# A minibinder for a rosid GDSL esterase/lipase

The target was a GDSL esterase/lipase from rosids: MFDIGQNDLAGAFYSKSYYQIVASIPTTLFEFENGIKRLYDEGARNFWIHSTGPLGCLAQNVAKFGTDPSKLDELGCVIGHNQAAKLFNLQFHALTKKLQAQYADSNITHVDIYTIKSNLVANYSRYGFEQPIMACCGYGGPPLTVTAKVCNDSTEYVNWDGIHYTEAANQYLNTAC

The starting minibinder had this sequence: MDDFFASVTVDLPGNRRFNIIFKRSPDDDDSALEFGVAVFDGDPSNPEYRTFRNLDELLDFIRRL

Modelled complex:
């Protein structure tokens, strides 16, 4: 089981406002659609597509955008960023249905990763985690600084570096799908 | 959503499976996407992450693997 790399992604996510995210949706979906077409032209016929997770619950986004408590929900997640992710996923789901109809000889599976990851955050103690938001290492938590250390027990944390989930959390997500 | 918004696992010819990350360019007003793929050399704890400015470059890279 492997997750994506963490390098350039950390810098990009914490710089965007709600309005910047929402304004980019139409172009982002258009370019995604073009990408699927290119993969189809290369012979791809089985697609497993993961939507965007609850961006407001990433520890790094909480640290940067959640200093005002009124911007946080009851789980400690940034309301605006989660609303933007939901809006994106709604339009993204409609696109995946269009793509499945357009590429009828393909199998396009859409995984609602937002709901799965949201359940992990909301029920972290049931799954043996101690910290649903606070990062194990790297970016995350107040103040917004890089903390370059590896935690001794990453199994207690959902977030690894403020952007990516720990190996333990990713193993849960892989089995829950 | 800013620069990472979706991942797509695909089967490509030759019985090869890849996870491709669709993301936006960081700190860029350009609406262009970037494309990432994790490459493993037999050590699952040490992946090499590669990012490309277009999907054709990514596809050329994985064809050479």

Nothing was tested at the bench, so every structure and binding effect here is a model's prediction.

## The hydrophobic face of the binder's sheet

Predicted binding by the F22Y variant fell far behind that of the reference, the best design so far and here the starting one. Phe22, on the binder's second strand, had rested against the target's Phe32 and Gly35. With tyrosine, the model could not place the binder reliably. The added hydroxyl probably had neither room nor a partner against that helix.

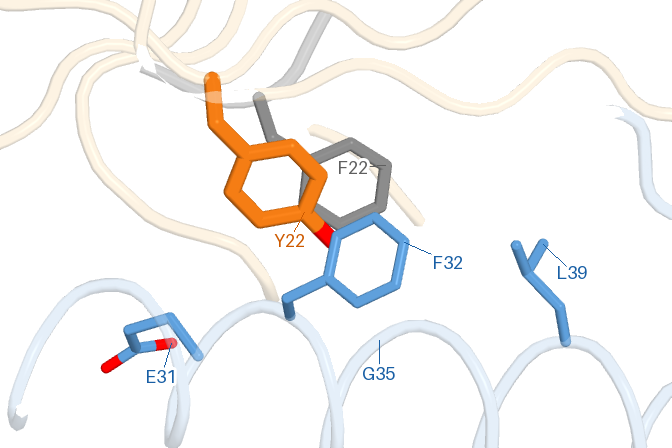
F22Y is shown near the target's Glu31, Phe32, Gly35 and Leu39, with the old side chain gray, the new one orange and target residues blue. Here and below, any dashes link polar atoms that lie close in one sampled model; the text goes by what most predictions agree on, which may be fewer bonds.

Modeling suggested that, upon V10K and R63L, the binder lost much of its affinity. Val10, on its first strand, had touched the target's Phe47, while Arg63, on its helix, had formed a salt bridge with the target's Glu42. No dependable complex emerged. Burying a charge or removing that bridge could each have been responsible.

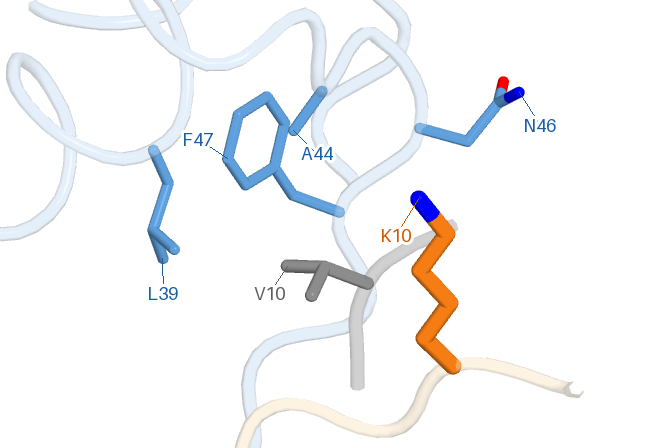
V10K is laid onto the earlier design's pose, beside the target's Leu39, Ala44, Asn46 and Phe47.

Relative to the reference, V10A was predicted to bind worse. Alanine still reached the target's Phe47, but the binder shifted, and its Arg24 and Ser31 lost hold of the target's Thr28 and Thr27, respectively. Valine's bulk and preference for strands may have helped seat the sheet.

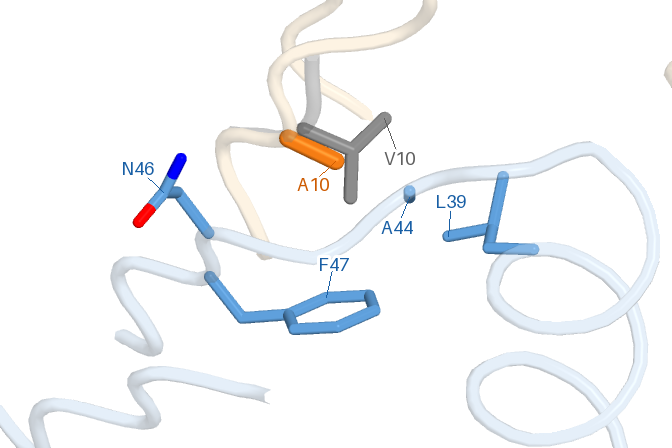
V10A is shown with the target's Leu39, Ala44, Asn46 and Phe47.

Next came L33K, which sharply diminished predicted binding. Leu33, on the binder's third strand, had lain against the target's Glu31. Lysine might seem a natural partner for glutamate, yet the variant found no convincing placement. Leucine perhaps served as a greasy cover for the nonpolar stem of that side chain.

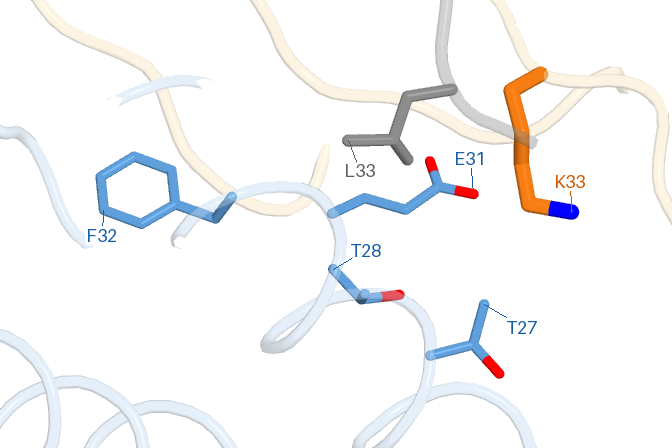
L33K is shown with the target's Thr27, Thr28, Glu31 and Phe32.

## The first strand and its surroundings

With F4N, D27Q and D56A, the binder was expected to grip the target less well. Phe4 had leaned on the target's Phe13, whereas Asn4 made a backbone hydrogen bond with the target's Ala12. Binder position 27 had no lasting contact in either form. On the binder's helix, Ala56 only grazed the target's Arg38, which Asp56 had held in a salt bridge. Losing the ring or the charge pair may have hurt, but these were not separated.

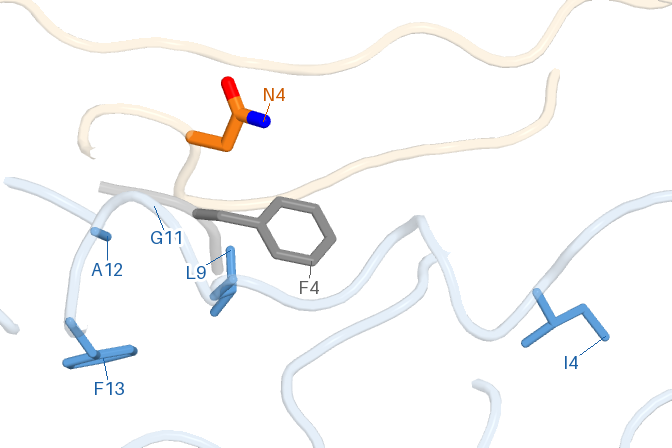
F4N is shown with the target's Ile4, Leu9, Gly11, Ala12 and Phe13.

In terms of computed binding, F5E was an improvement, and it became the reference. Phe5 had nestled among the target's Thr28, Phe32 and Phe88, with its backbone bonded to Thr52. Glu5 instead lay against the target's Phe13, and as the binder moved, its Thr9 gained a hydrogen bond to the target's His50. These contacts did not readily explain the gain, though the first strand may have settled more comfortably without the ring.

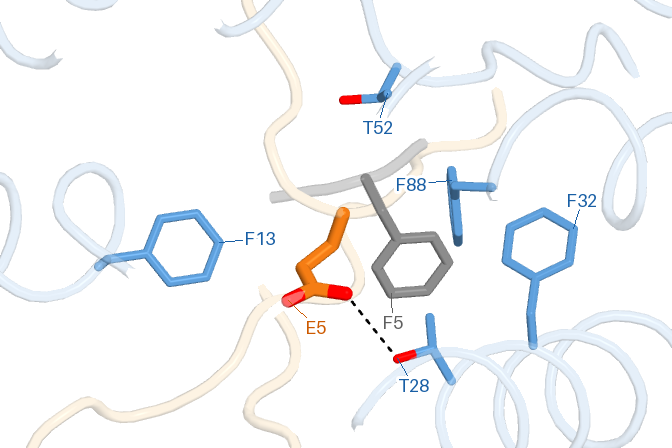
F5E is shown with the target's Phe13, Thr28, Phe32, Thr52 and Phe88.

## The second strand and its neighbors

Predicted binding by the F22Q variant trailed the new reference badly. The binder's Phe22 had still covered the target's Phe32 and Gly35, and glutamine left no trustworthy model of the complex. Together with the tyrosine result, this suggested that the patch favored a wholly nonpolar ring.

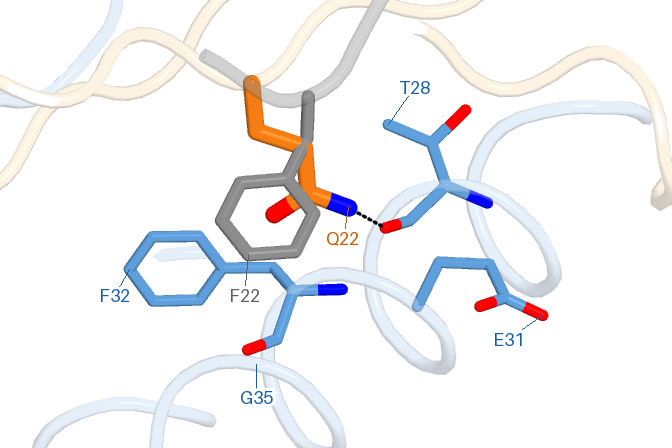
F22Q is shown with the target's Thr28, Glu31, Phe32 and Gly35.

Modeling suggested that, upon R24E and L55M, the binder retained its affinity. Arg24 had hydrogen bonded to the target's Thr28 and Ser24 backbone, while Glu24 formed a salt bridge with the target's Lys16. On the binder's helix, Met55 kept leucine's contact with the target's Gly35 but traded Arg38 for Leu39. One set of contacts apparently stood in for another, and the reference stayed.

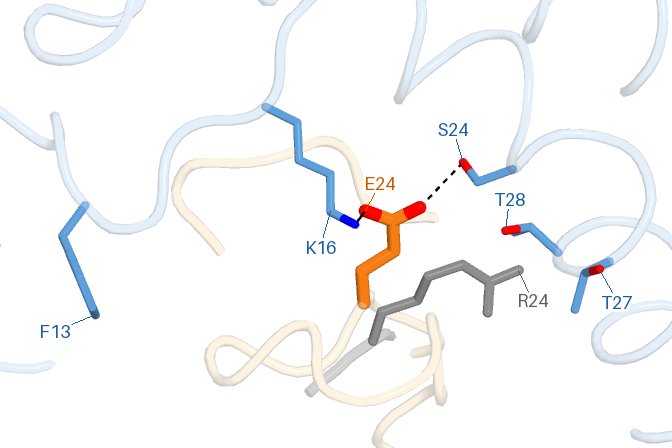
R24E is shown with the target's Phe13, Lys16, Ser24, Thr27 and Thr28.

Relative to the reference, the variant with F4Y, V8L and R24Y was expected to bind about the same, and it was not kept. Phe4 had offered a backbone bond to the target's Thr52. Tyr4 settled among the target's Ile21, Ser24, Leu55 and Phe88, hydrogen bonding to Ser24 and Thr28. Leu8 kept valine's contacts with the target's Phe32, Ile36 and Phe47 but lost Ile49. Tyr24 exchanged arginine's hydrogen bonds for packing against the target's Gln20 and Ser24. Losses elsewhere, including the binder's Phe22 leaving the target's Gly35, may have offset the gains.

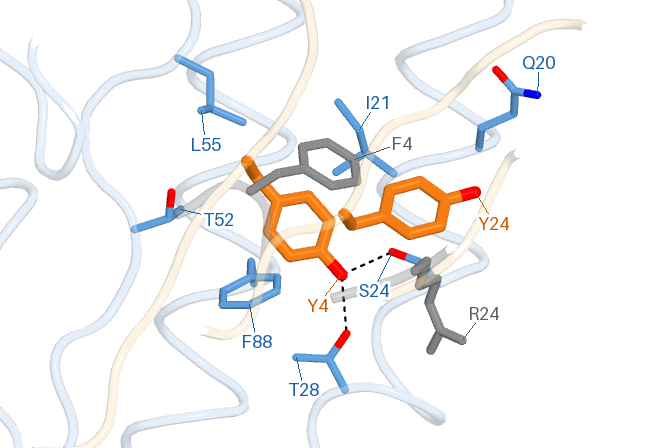
F4Y and R24Y are shown with the target's Gln20, Ile21, Ser24, Thr28, Thr52, Leu55 and Phe88.

The N19Y and K23I pair left predicted binding essentially unaffected and was set aside. Tyr19 rested on the target's His50, which Asn19 had only brushed, and neither residue at binder position 23 engaged the target steadily. The added ring contact seemed to be worth little.

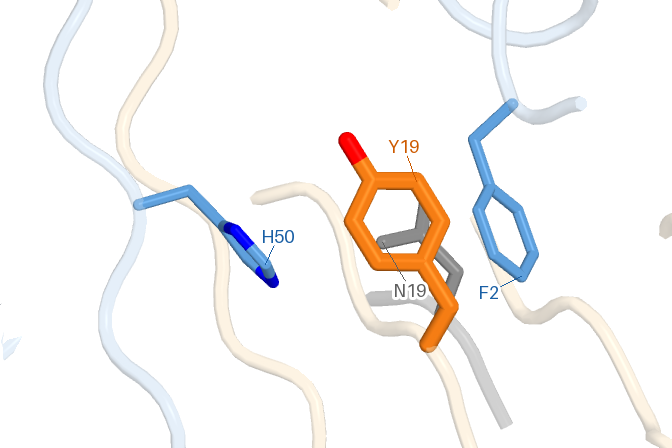
N19Y is shown with the target's Phe2 and His50.

With R24W and S31I, the binder gripped the target better in the model, and both were carried forward. Trp24 gave up arginine's hydrogen bonds, lay against the target's Thr28 and Phe88, and bonded to its Glu31. On the third strand, Ser31 had hardly reached the target's Thr27, whereas Ile31 met the target's Ser24. The binder's Asp2 and Pro26 also picked up the target's Ser17 and Gln20, respectively. Tryptophan offers a broad nonpolar face plus a hydrogen bond donor, which plausibly suited this mixed surface, although isoleucine may have shared the credit.

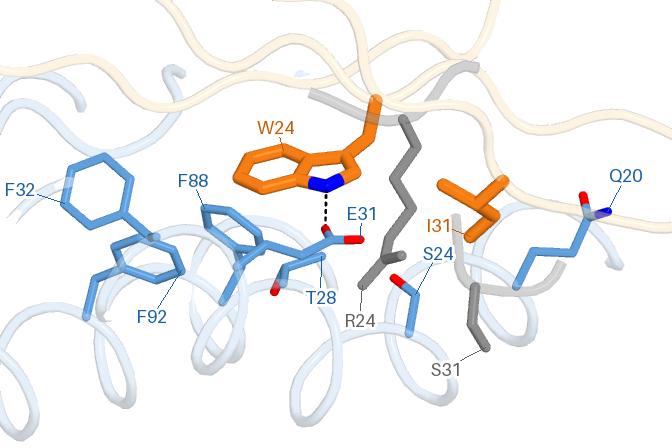
R24W and S31I are shown with the target's Gln20, Ser24, Thr28, Glu31, Phe32, Phe88 and Phe92.

## The pairing between binder and target strands

In terms of expected binding, T9V with L12F was neither a gain nor a loss, so the reference stood. Val9 preserved threonine's backbone pairing and packing with the target's Trp48 but, lacking a hydroxyl, dropped the bond to His50. Phe12 touched the target's Glu42 and Ala44, just as leucine had. That side-chain hydrogen bond therefore looked dispensable, at least in this combination.

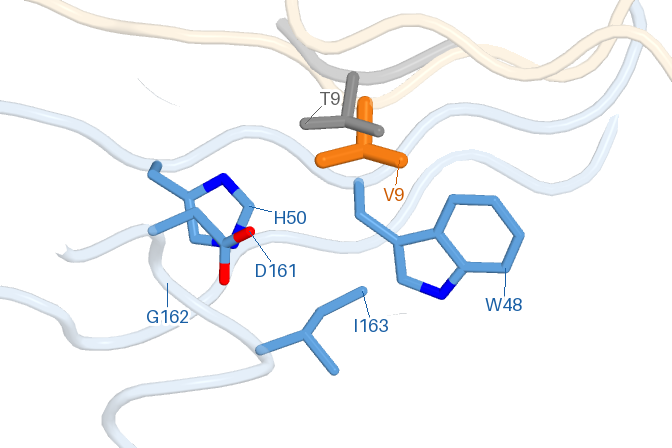
T9V is shown with the target's Trp48, His50, Asp161, Gly162 and Ile163.

Predicted binding by the variant carrying E5D and Y49H lagged far behind the reference. Glu5 had by then been bonded through its backbone to the target's Thr52, while Asp5 scarcely reached Ser51 and Thr52. Position 49, on the binder's fourth strand, made no persistent target contact before or after. The binder's Trp24 also lost its bond to the target's Glu31. Aspartate is a poor strand former and may have frayed the pairing, though His49 could have unsettled the fold.

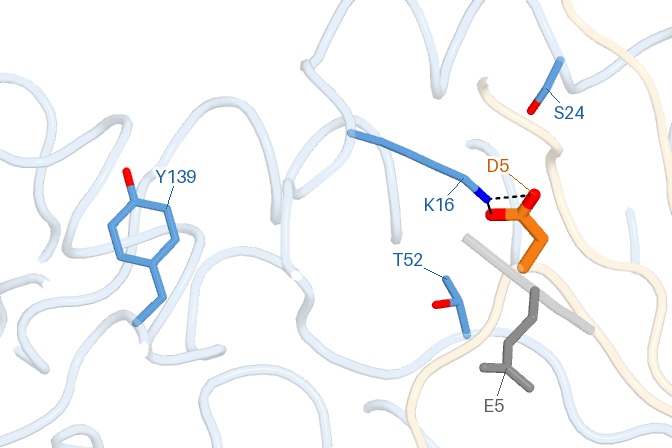
E5D is shown with the target's Lys16, Ser24, Thr52 and Tyr139.

Modeling suggested that, upon M1S, S7P and T9V, the binder gained affinity, and this variant became the reference. Ser1 made backbone hydrogen bonds to the target's Gln60 and Asn61, which methionine had merely skimmed. Pro7 kept serine's backbone pairing with the target's His50 and added packing against it. Val9 stayed paired with the target's Trp48 and replaced threonine's hydrogen bond to His50 with nonpolar contact.

Proline often disrupts strands because it has no backbone NH, but its carbonyl can still accept a bond, and its ring may have stiffened this edge. Since T9V had brought no gain alongside L12F, its partners here may have mattered, though none was isolated.

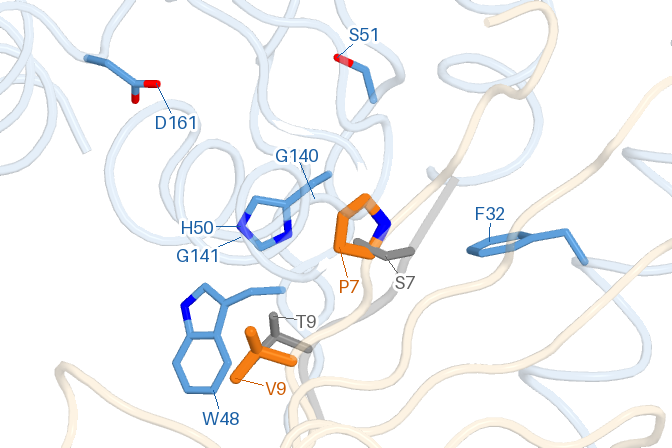
T9V and S7P are shown with the target's Phe32, Trp48, His50, Ser51, Gly140, Gly141 and Asp161.

Relative to this reference, V9L with N46Y was predicted to bind about equally well, and it was not adopted. Leu9 maintained the pairing and packing with the target's Trp48 but no longer met His50. Binder position 46, in a loop, had no stable target contact with either side chain. Position 9 thus appeared tolerant, perhaps because its backbone did much of the work.

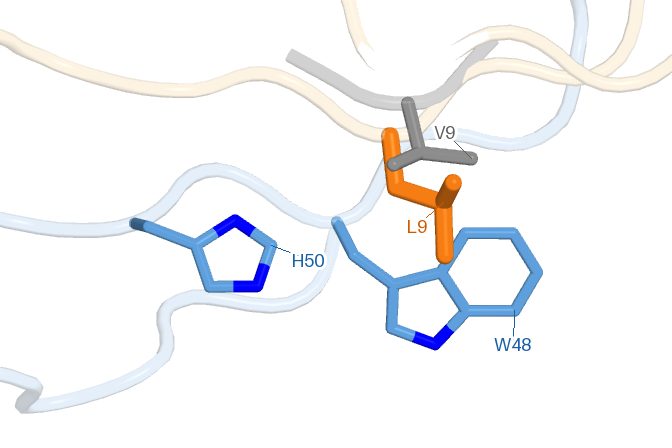
V9L is shown with the target's Trp48 and His50.

## The binder's helix and sheet together

The combination of V10A, N19F and L59I greatly diminished computed binding. Ala10 still touched the target's Phe47, and Ile59, on the binder's helix, met the target's Arg38 and Glu42 as leucine had. Phe19 reached the target's Gly162, where asparagine had made no steady contact. However, the binder shifted, and its Ser1, Asp2 and Val9 lost the target's Gln60, Ser17 and His50, respectively. The earlier V10A result made alanine a likely contributor.

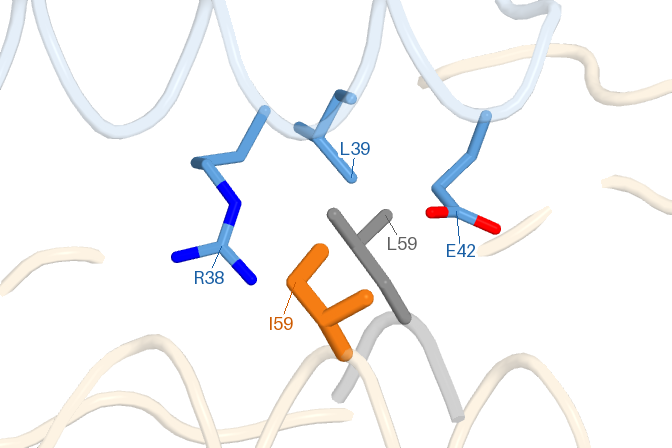
L59I, from the triple variant, is shown with the target's Arg38, Leu39 and Glu42.

With only N19F and L59I, the binder was predicted to grip less well than the reference. Phe19 found no regular partner, and Ile59 again kept leucine's contacts, but the binder's Trp24 slipped from the target's Glu31 and Phe88. Isoleucine suits helices less well than leucine and may have altered the seating, although Phe19 could not be excluded. The milder loss, with Val10 intact, supported a cost for V10A itself.

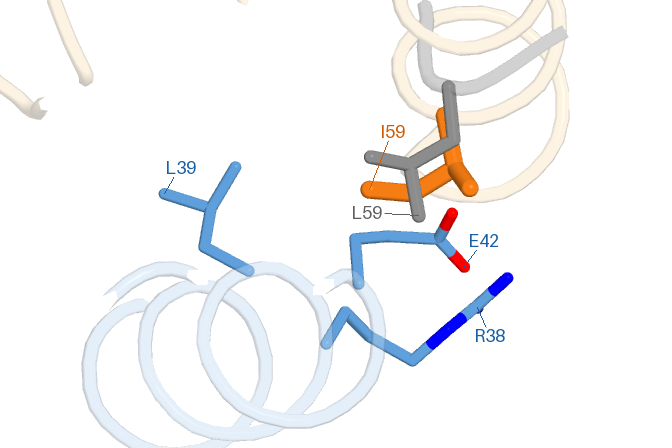
L59I, from the double variant, is shown with the target's Arg38, Leu39 and Glu42.

## What the target asks of a binder

The best design carried M1S, F5E, S7P, T9V, R24W and S31I, and its predicted binding was far better than that of the starting design: SDDFEAPVVVDLPGNRRFNIIFKWSPDDDDIALEFGVAVFDGDPSNPEYRTFRNLDELLDFIRRL

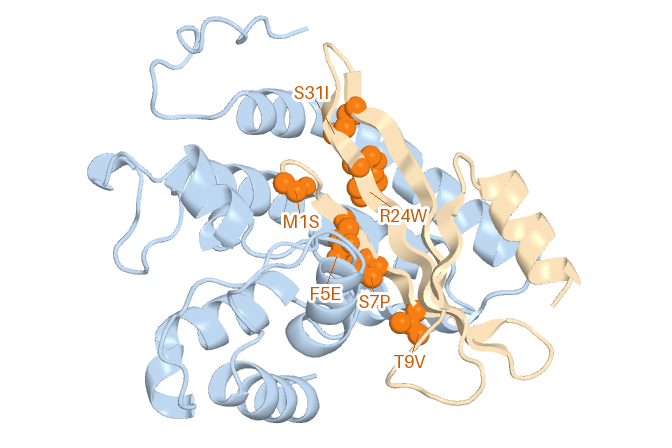
The whole final complex is shown with the target pale blue, the binder pale orange and side chains that differ from the start as orange spheres.

The predictions favored a first strand hydrogen bonded along the target's Asn46, Trp48, His50 and Thr52, with glutamate at binder position 5, proline accommodated at 7 and an aliphatic residue at 9. Beside it, the binder's Phe4, Ala6, Val8 and Val10 covered a nonpolar surface that included the target's Phe32, Ile36, Phe47, Phe88 and Phe92.

Against the target's helix, the models preferred phenylalanine at binder position 22, leucine at 33, and tryptophan at 24 together with isoleucine at 31. The binder's own helix supplied leucines at 55 and 59, with Asp56 and Arg63 complementing the target's Arg38 and Glu42.

The predictions argued most clearly against polar groups at binder position 22, lysine at 33 and a smaller side chain at 10. Aspartate at 5, isoleucine at 59 and removal of the helix's salt bridges were also suspect, but each was tried only alongside other substitutions.